Biochemist: Which surface of the target, bacterial large ribosomal subunit protein uL22, does this nanobody cover?

Target: MPTEAKAIARNVKVTPRKVRLVIDLVRGLEVKQALSILGNVNRSASKPVIKVIKSAVANAVNNFGMDEDTLYIDEIYANDGLKMKRYMPRAKGSASGLVKRSSNITVVVKMK

Starting nanobody: EVQLVESGGGLVQAGGSLRLSCVASGILVSEYFLAWYRQPPGNERDWVATIYGSILAYADSVKGRFTVSRDNAKNTLYLQMNSLEPEDTATYYCWDKRTNIWGQGTLVTVSS

Modelled complex:
Amino acid sequence: MPTEAKAIARNVKVTPRKVRLVIDLVRGLEVKQALSILGNVNRSASKPVIKVIKSAVANAVNNFGMDEDTLYIDEIYANDGLKMKRYMPRAKGSASGLVKRSSNITVVVKMK
Amino acid sequence: EVQLVESGGGLVQAGGSLRLSCVASGILVSEYFLAWYRQPPGNERDWVATIYGSILAYADSVKGRFTVSRDNAKNTLYLQMNSLEPEDTATYYCWDKRTNIWGQGTLVTVSS
């Protein structure tokens, strides 16, 4: 019987640095507590992190029959997502701000 | 060898104010993930507030009434509680996420 469930959000339009600030708040916490805290964090990265956690919980509950009240965040991390840039040739007076970095966010939840 | 010691609890009338202190040793309050929790009589421990770097987050039930602050020179975390209600009656704990160390708690009783 599986004891963990995972979800990945790919190419989220927030930088990994911004995401890591938010996920540090909740790494290792019970899922209910993590979602409560994140719901009260006024940062752009909080919404995508909430969404990925909820996806991992849904996988745990729906696919493996785990009890949501027993779940905690075992692993959570962000890596670079798809990169659209190579080098940035300067167009006349307009090159800056054309590249958006993205994040791949991974969440693993386990039963306590 | 991390220690957290809460103080400042007591009996207060509804509408009143109290300031709780959490004196830390073995960690620096300026750099660590610290939180206030409370346990109402006969109930489970509920999250109240978190401070981590520049992030401050409060539970909905205390927003606008409670304020977390810190004094780095005294290595102390504060919880300023205003407009207290009888539902705020609880033992208040401070907690360090990294070490999973709790203080011993300080009792707050709000009378009507």

Structural biologist: A largely helical patch, where the target's hydrophobic L21, L25, L29 and I37 lie among polar D24, R27, Q33, N40 and R43. Numbering is sequential along each chain, without an antibody scheme. The structures are computed, so every effect on binding is a prediction too.

Biochemist: The first round mutates the nanobody's CDR2 with Y52K. What happens?

Structural biologist: Y52 hydrogen-bonds to target D24 and rests against D24 and L25. Lysine is inferior to the start by the score. No reliable pose emerges, perhaps because a flexible chain cannot replace the ring's packing.

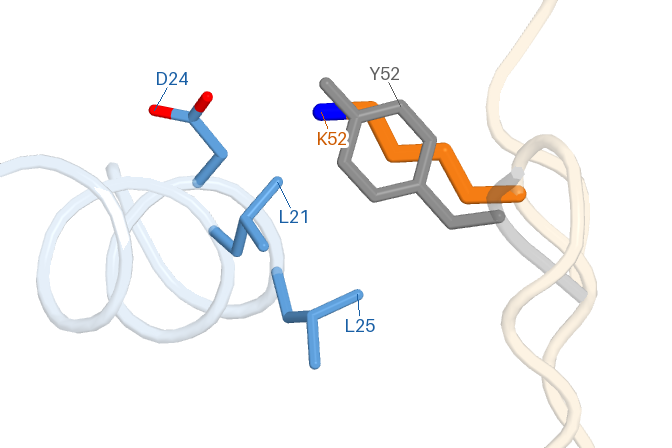
Y52K, with the old side chain gray, the new one orange, and target L21, D24 and L25 blue. Each close-up shows one of several predicted models, with close polar atoms joined by dashes; a bond that most other predictions lack is treated as absent in the text.

Biochemist: What about F33L, in CDR1?

Structural biologist: F33 lies against target L25. The mutant is superior by the score and becomes the working design, the basis for comparison until replaced. Leucine keeps that contact and may fit more comfortably than a ring.

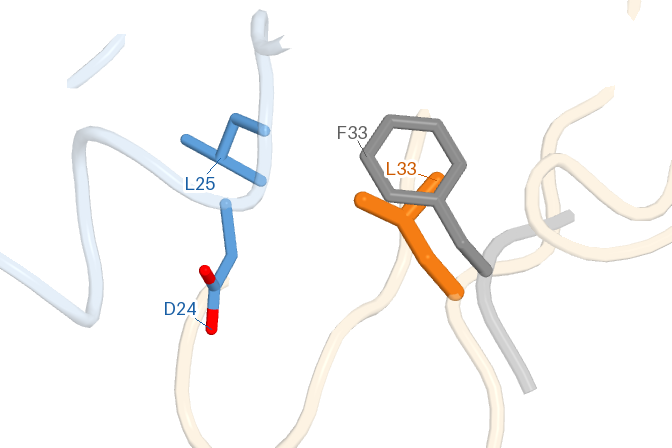
F33L beside target D24 and L25.

Biochemist: And L33W at the same position?

Structural biologist: L33's one partner is target L25. By the score, tryptophan is inferior, so leucine stays. W33 touches target L25 and I37 and hydrogen-bonds to the L25 backbone, but its bulk may cost more than those contacts return.

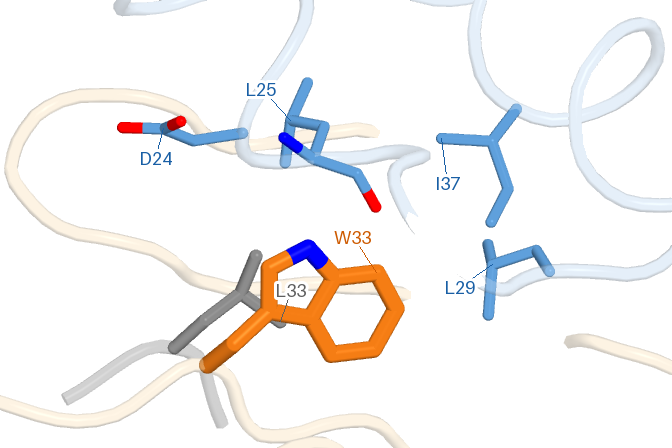
L33W with target D24, L25, L29 and I37.

Biochemist: How does S54T in CDR2 fare?

Structural biologist: S54 hydrogen-bonds to target R43 through both backbone and side chain. The score is essentially unchanged, and serine stays. Threonine makes the same bonds, probably because it retains the hydroxyl, although binder I55 loses contact with target L21.

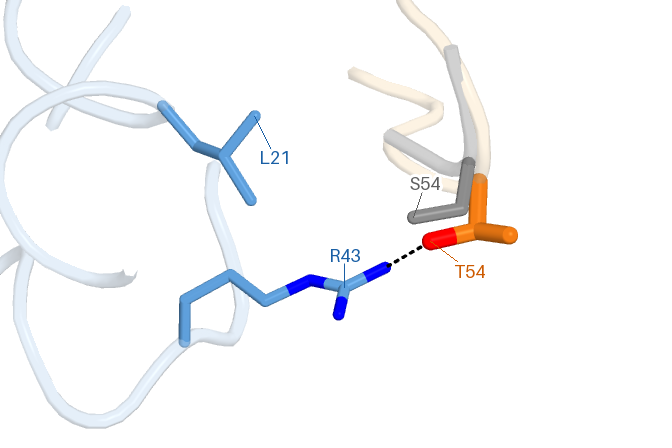
S54T near target L21 and R43.

Biochemist: Back in CDR1, what does L33T do?

Structural biologist: It replaces the leucine resting on target L25, and is inferior by the score. Threonine only grazes L25, and a new contact between binder W47 and target Q33 does not compensate. It is probably too short and polar.

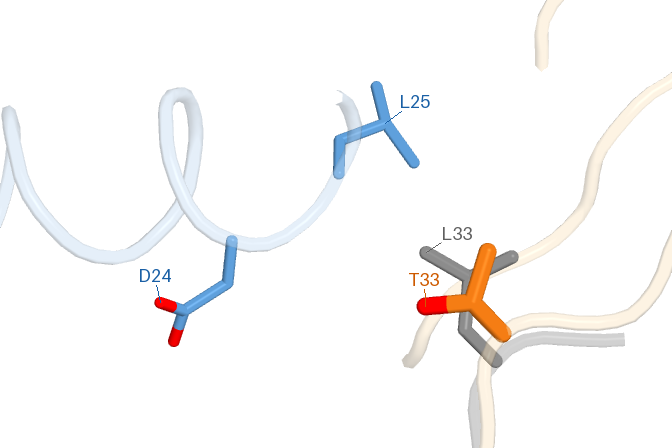
L33T beside target D24 and L25.

Biochemist: What about S30R and Y32R together?

Structural biologist: Neither CDR1 residue has a lasting target contact. The pair is superior by the score, and both join the working design. The arginines make no steady contact either, so contacts don't explain the gain, and neither can be credited alone.

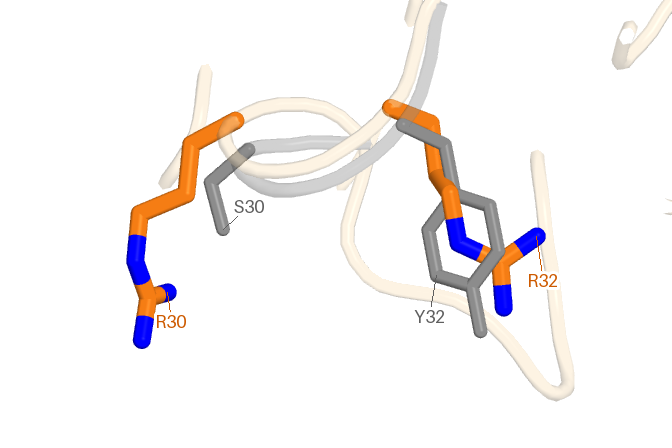
S30R and Y32R, with no target residue close enough to draw.

Biochemist: And K97R, in CDR3?

Structural biologist: K97 hydrogen-bonds to the backbone of target R27 and leans on L29. Arginine is far inferior by the score. It bonds to the target's D24 backbone instead and lies against D24 and R27, leaving L29. Bringing its positive charge close to R27's probably adds to the cost.

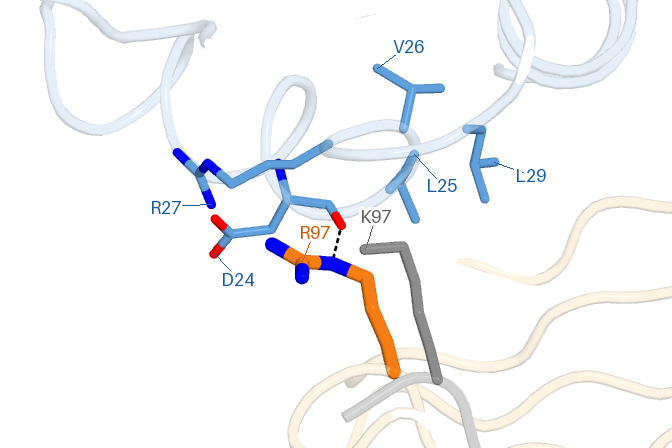
K97R with target D24, R27 and L29.

Biochemist: What does T50N do in CDR2?

Structural biologist: T50 only brushes target L25. The result is inferior by the score. Asparagine skims target L25 and I37, hydrophobic neighbors that likely offer its amide nothing in exchange for lost water.

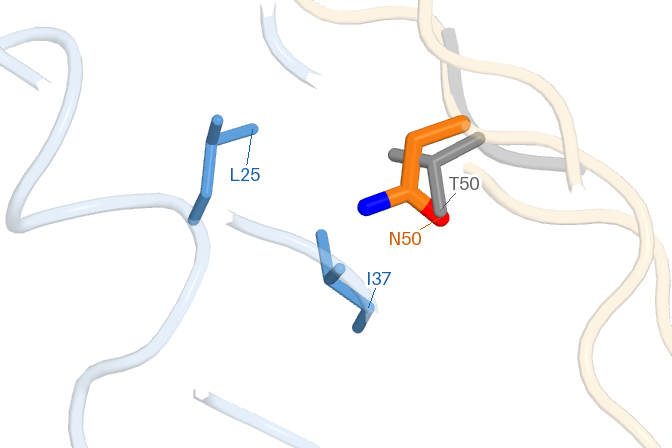
T50N near target L25 and I37.

Biochemist: And I55V, in the same loop?

Structural biologist: I55 nestles among target L21, L25, V41 and R43. Trimming it gives a design that is inferior by the score. Valine keeps the first three partners but loses R43, suggesting that isoleucine's extra carbon helps fill this site.

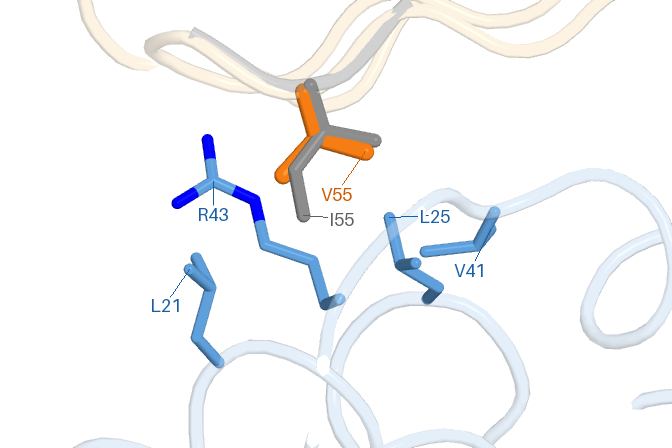
I55V among target L21, L25, V41 and R43.

Biochemist: How about E31D in CDR1?

Structural biologist: E31 has no regular partner on the target. The designs are about level by the score, so glutamate remains. Aspartate also makes no lasting contact and carries the same charge, which may be why little changes.

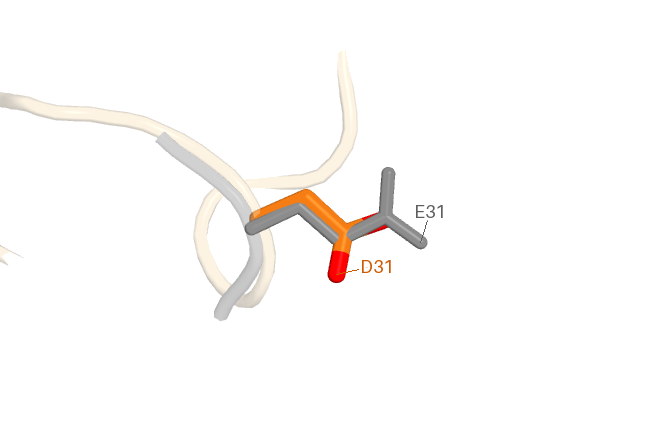
E31D, with no target residue within drawing range.

Biochemist: This round combines Y52V and A57L in CDR2. What follows?

Structural biologist: Y52 contacts target L21, D24 and L25, with a hydrogen bond to D24, while A57 sits against target N40. By the score, the combination is far inferior. It has no dependable pose. Losing the ring or crowding near N40 could be responsible, but this round cannot separate them.

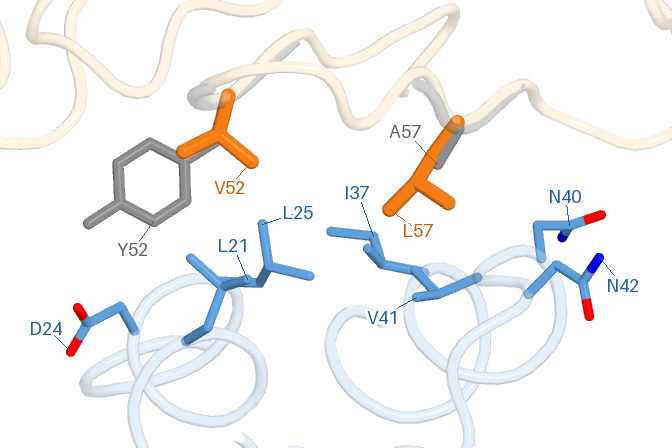
Y52V and A57L laid onto the earlier design's pose, with target D24, L25 and N40.

Biochemist: What happens with T50V?

Structural biologist: The threonine makes only glancing contact with target L25. Valine is superior by the score and enters the working design. It lightly touches target L25 and I37, while the binder's framework W47 gains packing and a hydrogen bond with target S36. Taken with T50N, this suggests a spot that prefers nonpolar side chains.

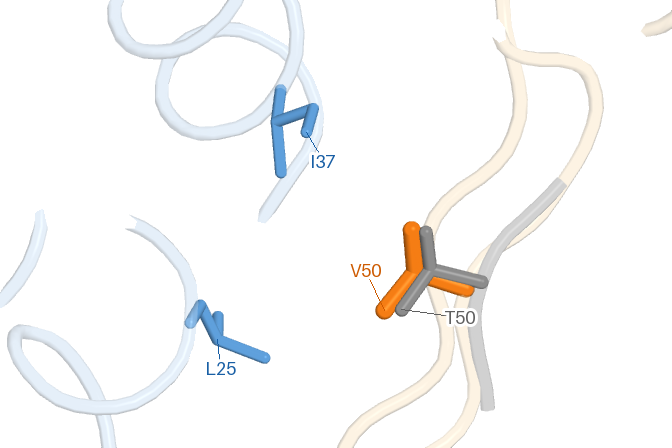
T50V near target L25 and I37.

Biochemist: And Y52G together with K97R?

Structural biologist: Y52 bonds to target D24 and covers D24 and L25. K97 now bonds to the target backbone at D24 and R27 and lies along L25 and L29. The double mutant is far inferior by the score. Glycine has no steady contact, and arginine keeps both bonds but trades the leucines for R27. Target Q33 also loses binder Y37 and bonds to binder D46. Lost hydrophobic packing from both mutations may contribute.

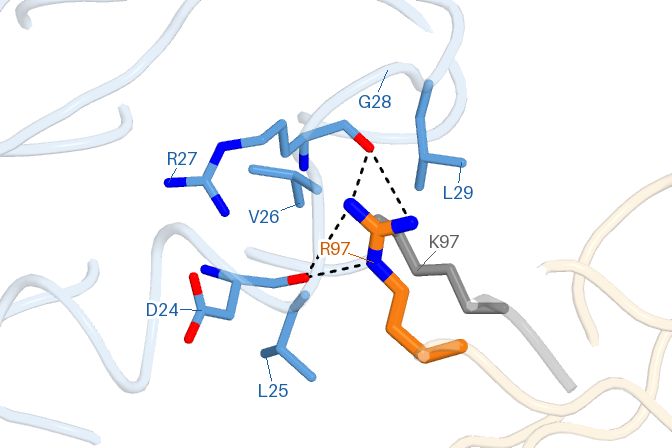
K97R with target D24, L25, R27 and L29.

Biochemist: What does L33G do?

Structural biologist: It removes the side chain that meets target L25, and proves inferior by the score. Glycine holds no contact, and binder K97 loses target L29, although binder V50 settles against target L25 and I37. Across the variants, a medium-sized hydrophobic residue seems to fit best here.

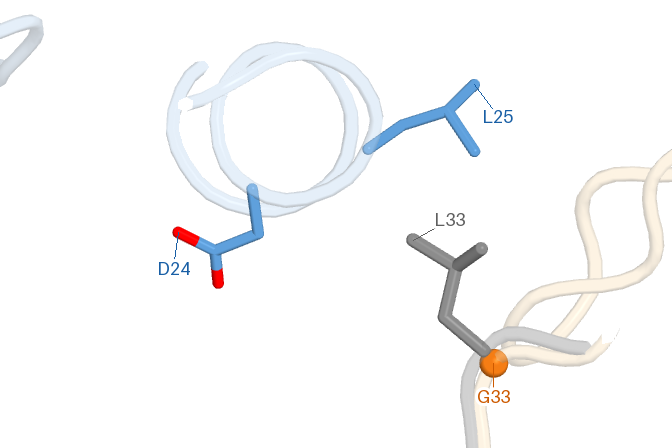
L33G beside target D24 and L25.

Biochemist: How does A57F fare?

Structural biologist: A57 is tucked against target N40. Phenylalanine comes out far inferior by the score. It reaches target L25 and V41, but its neighbors pay: binder Y52 loses packing with target D24, binder S54 its bond to R43, and binder I55 its contact with L25. The ring probably crowds CDR2 out of position.

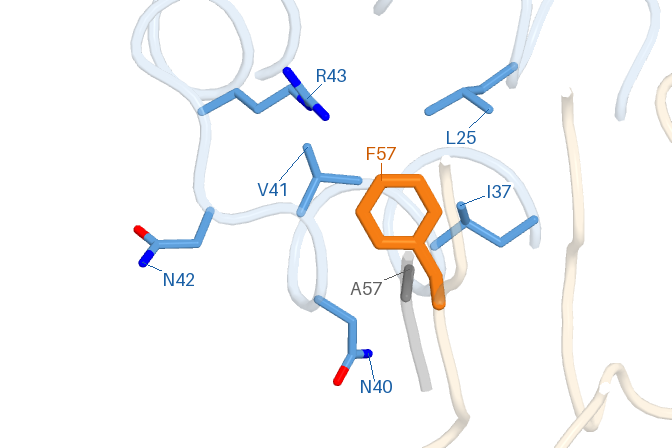
A57F with target L25, N40, V41 and R43.

Biochemist: And next door, Y58L?

Structural biologist: Y58 scarcely reaches target N40. The score hardly moves, and tyrosine is kept. Leucine's contact with N40 is just as faint, so the ring appears to add little to the interface.

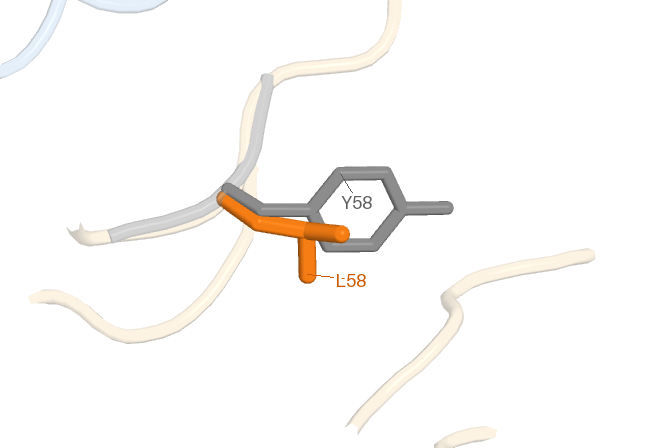
Y58L, with no target residue near enough to show.

Biochemist: What about Y52L?

Structural biologist: The tyrosine spans target D24 and L25 and hydrogen-bonds to D24. Judged by the score, leucine is inferior. It retains only L25. Binder V50 gains target I37, while binder Y37 loses packing with target Q33. Tyrosine's advantage is plausibly that it serves a polar and a hydrophobic partner at once.

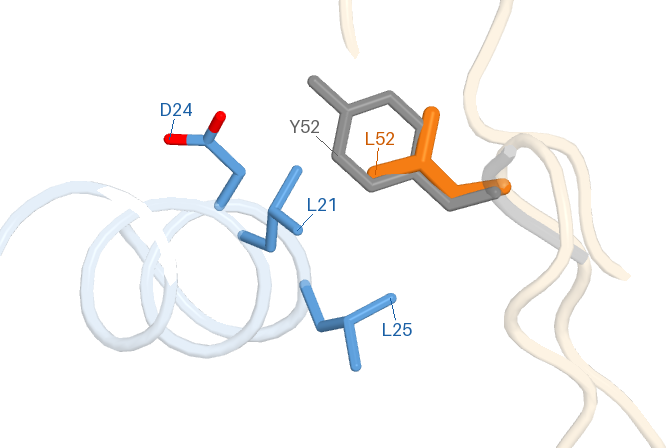
Y52L beside target L21, D24 and L25.

Biochemist: What comes of pairing I55L with K97E?

Structural biologist: I55 touches target L21, L25, V41 and R43, and K97 meets target L25, L29 and the backbone of D24 and R27. This pair is far inferior by the score, and no pose can be trusted. Glutamate cannot donate lysine's hydrogen bonds, and leucine branches differently from isoleucine, so either could be at fault.

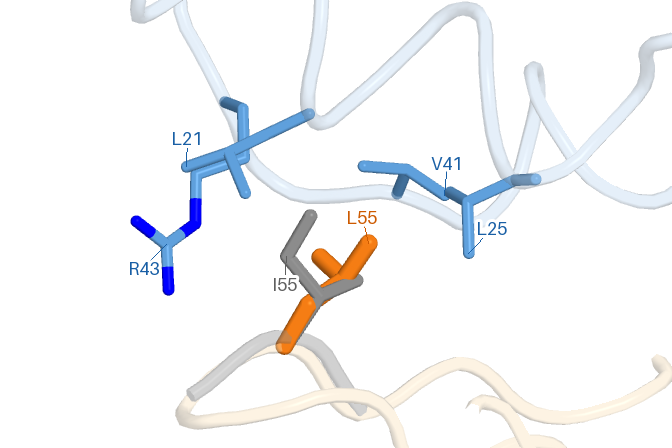
I55L laid onto the earlier design's pose, with target L21, L25, V41 and R43.

Biochemist: And I55T?

Structural biologist: Isoleucine again starts among target L21, L25, V41 and R43. Threonine is inferior by the score. It keeps L25 and hydrogen-bonds to R43, but gives up L21 and V41. Binder Y52 also loses target D24, though binder V50 gains target I37. The new bond apparently cannot repay the lost packing.

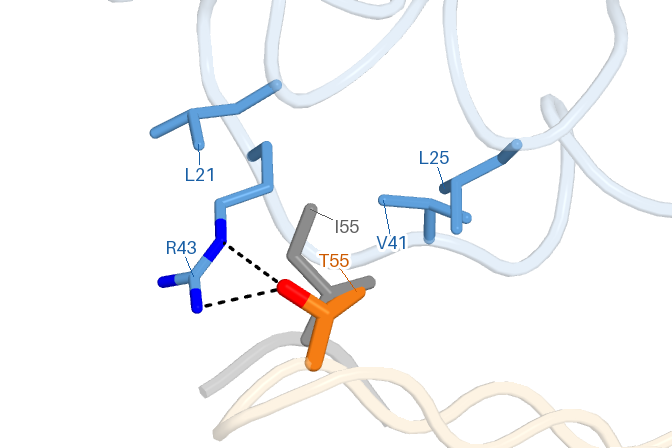
I55T among target L21, L25, V41 and R43.

Biochemist: Which design is best overall?

Structural biologist: The working design carrying S30R, Y32R, F33L and T50V. It is far superior to the start by the score, and its interface is predicted with confidence.

Final nanobody: EVQLVESGGGLVQAGGSLRLSCVASGILVRERLLAWYRQPPGNERDWVAVIYGSILAYADSVKGRFTVSRDNAKNTLYLQMNSLEPEDTATYYCWDKRTNIWGQGTLVTVSS

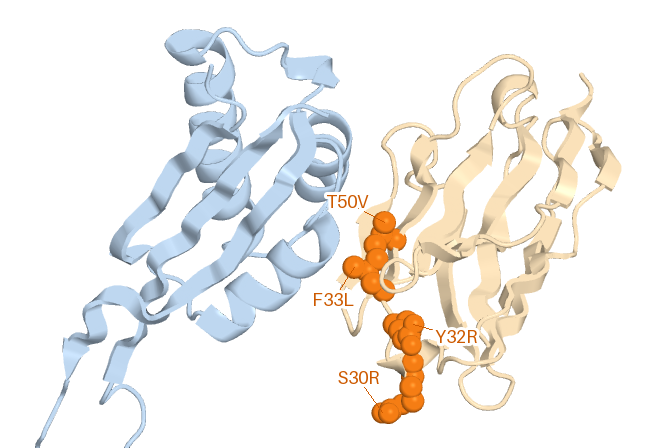
The whole final complex, with the target pale blue, the binder pale orange and side chains that differ from the start as orange spheres.

Biochemist: So what does this target want from a binder?

Structural biologist: The predictions favor closely fitted hydrophobic cover over target L25, edged with hydrogen bonds. On the binder, that means a medium aliphatic leucine at 33, isoleucine at 55, nonpolar valine at 50 and a small alanine at 57. Tyrosine at 52 bridges target D24 and L25, a hydroxyl at 54 meets target R43, and lysine at 97 reaches the target backbone across L25 and L29.

The binder's framework contributes too, though no round varies it: Y37 meets target Q33, W47 meets target S36, I37 and N40, and K63 meets target N40. The binder's arginines at 30 and 32 are favored as a pair, for unclear reasons.

The predictions disfavor large rings or very small residues at binder position 33, polar groups at 50, loss of the tyrosine at 52, shorter side chains at 55, bulk at 57 and even arginine at 97. An added hydrogen bond is no guarantee of better predicted binding when the side chain fits less well.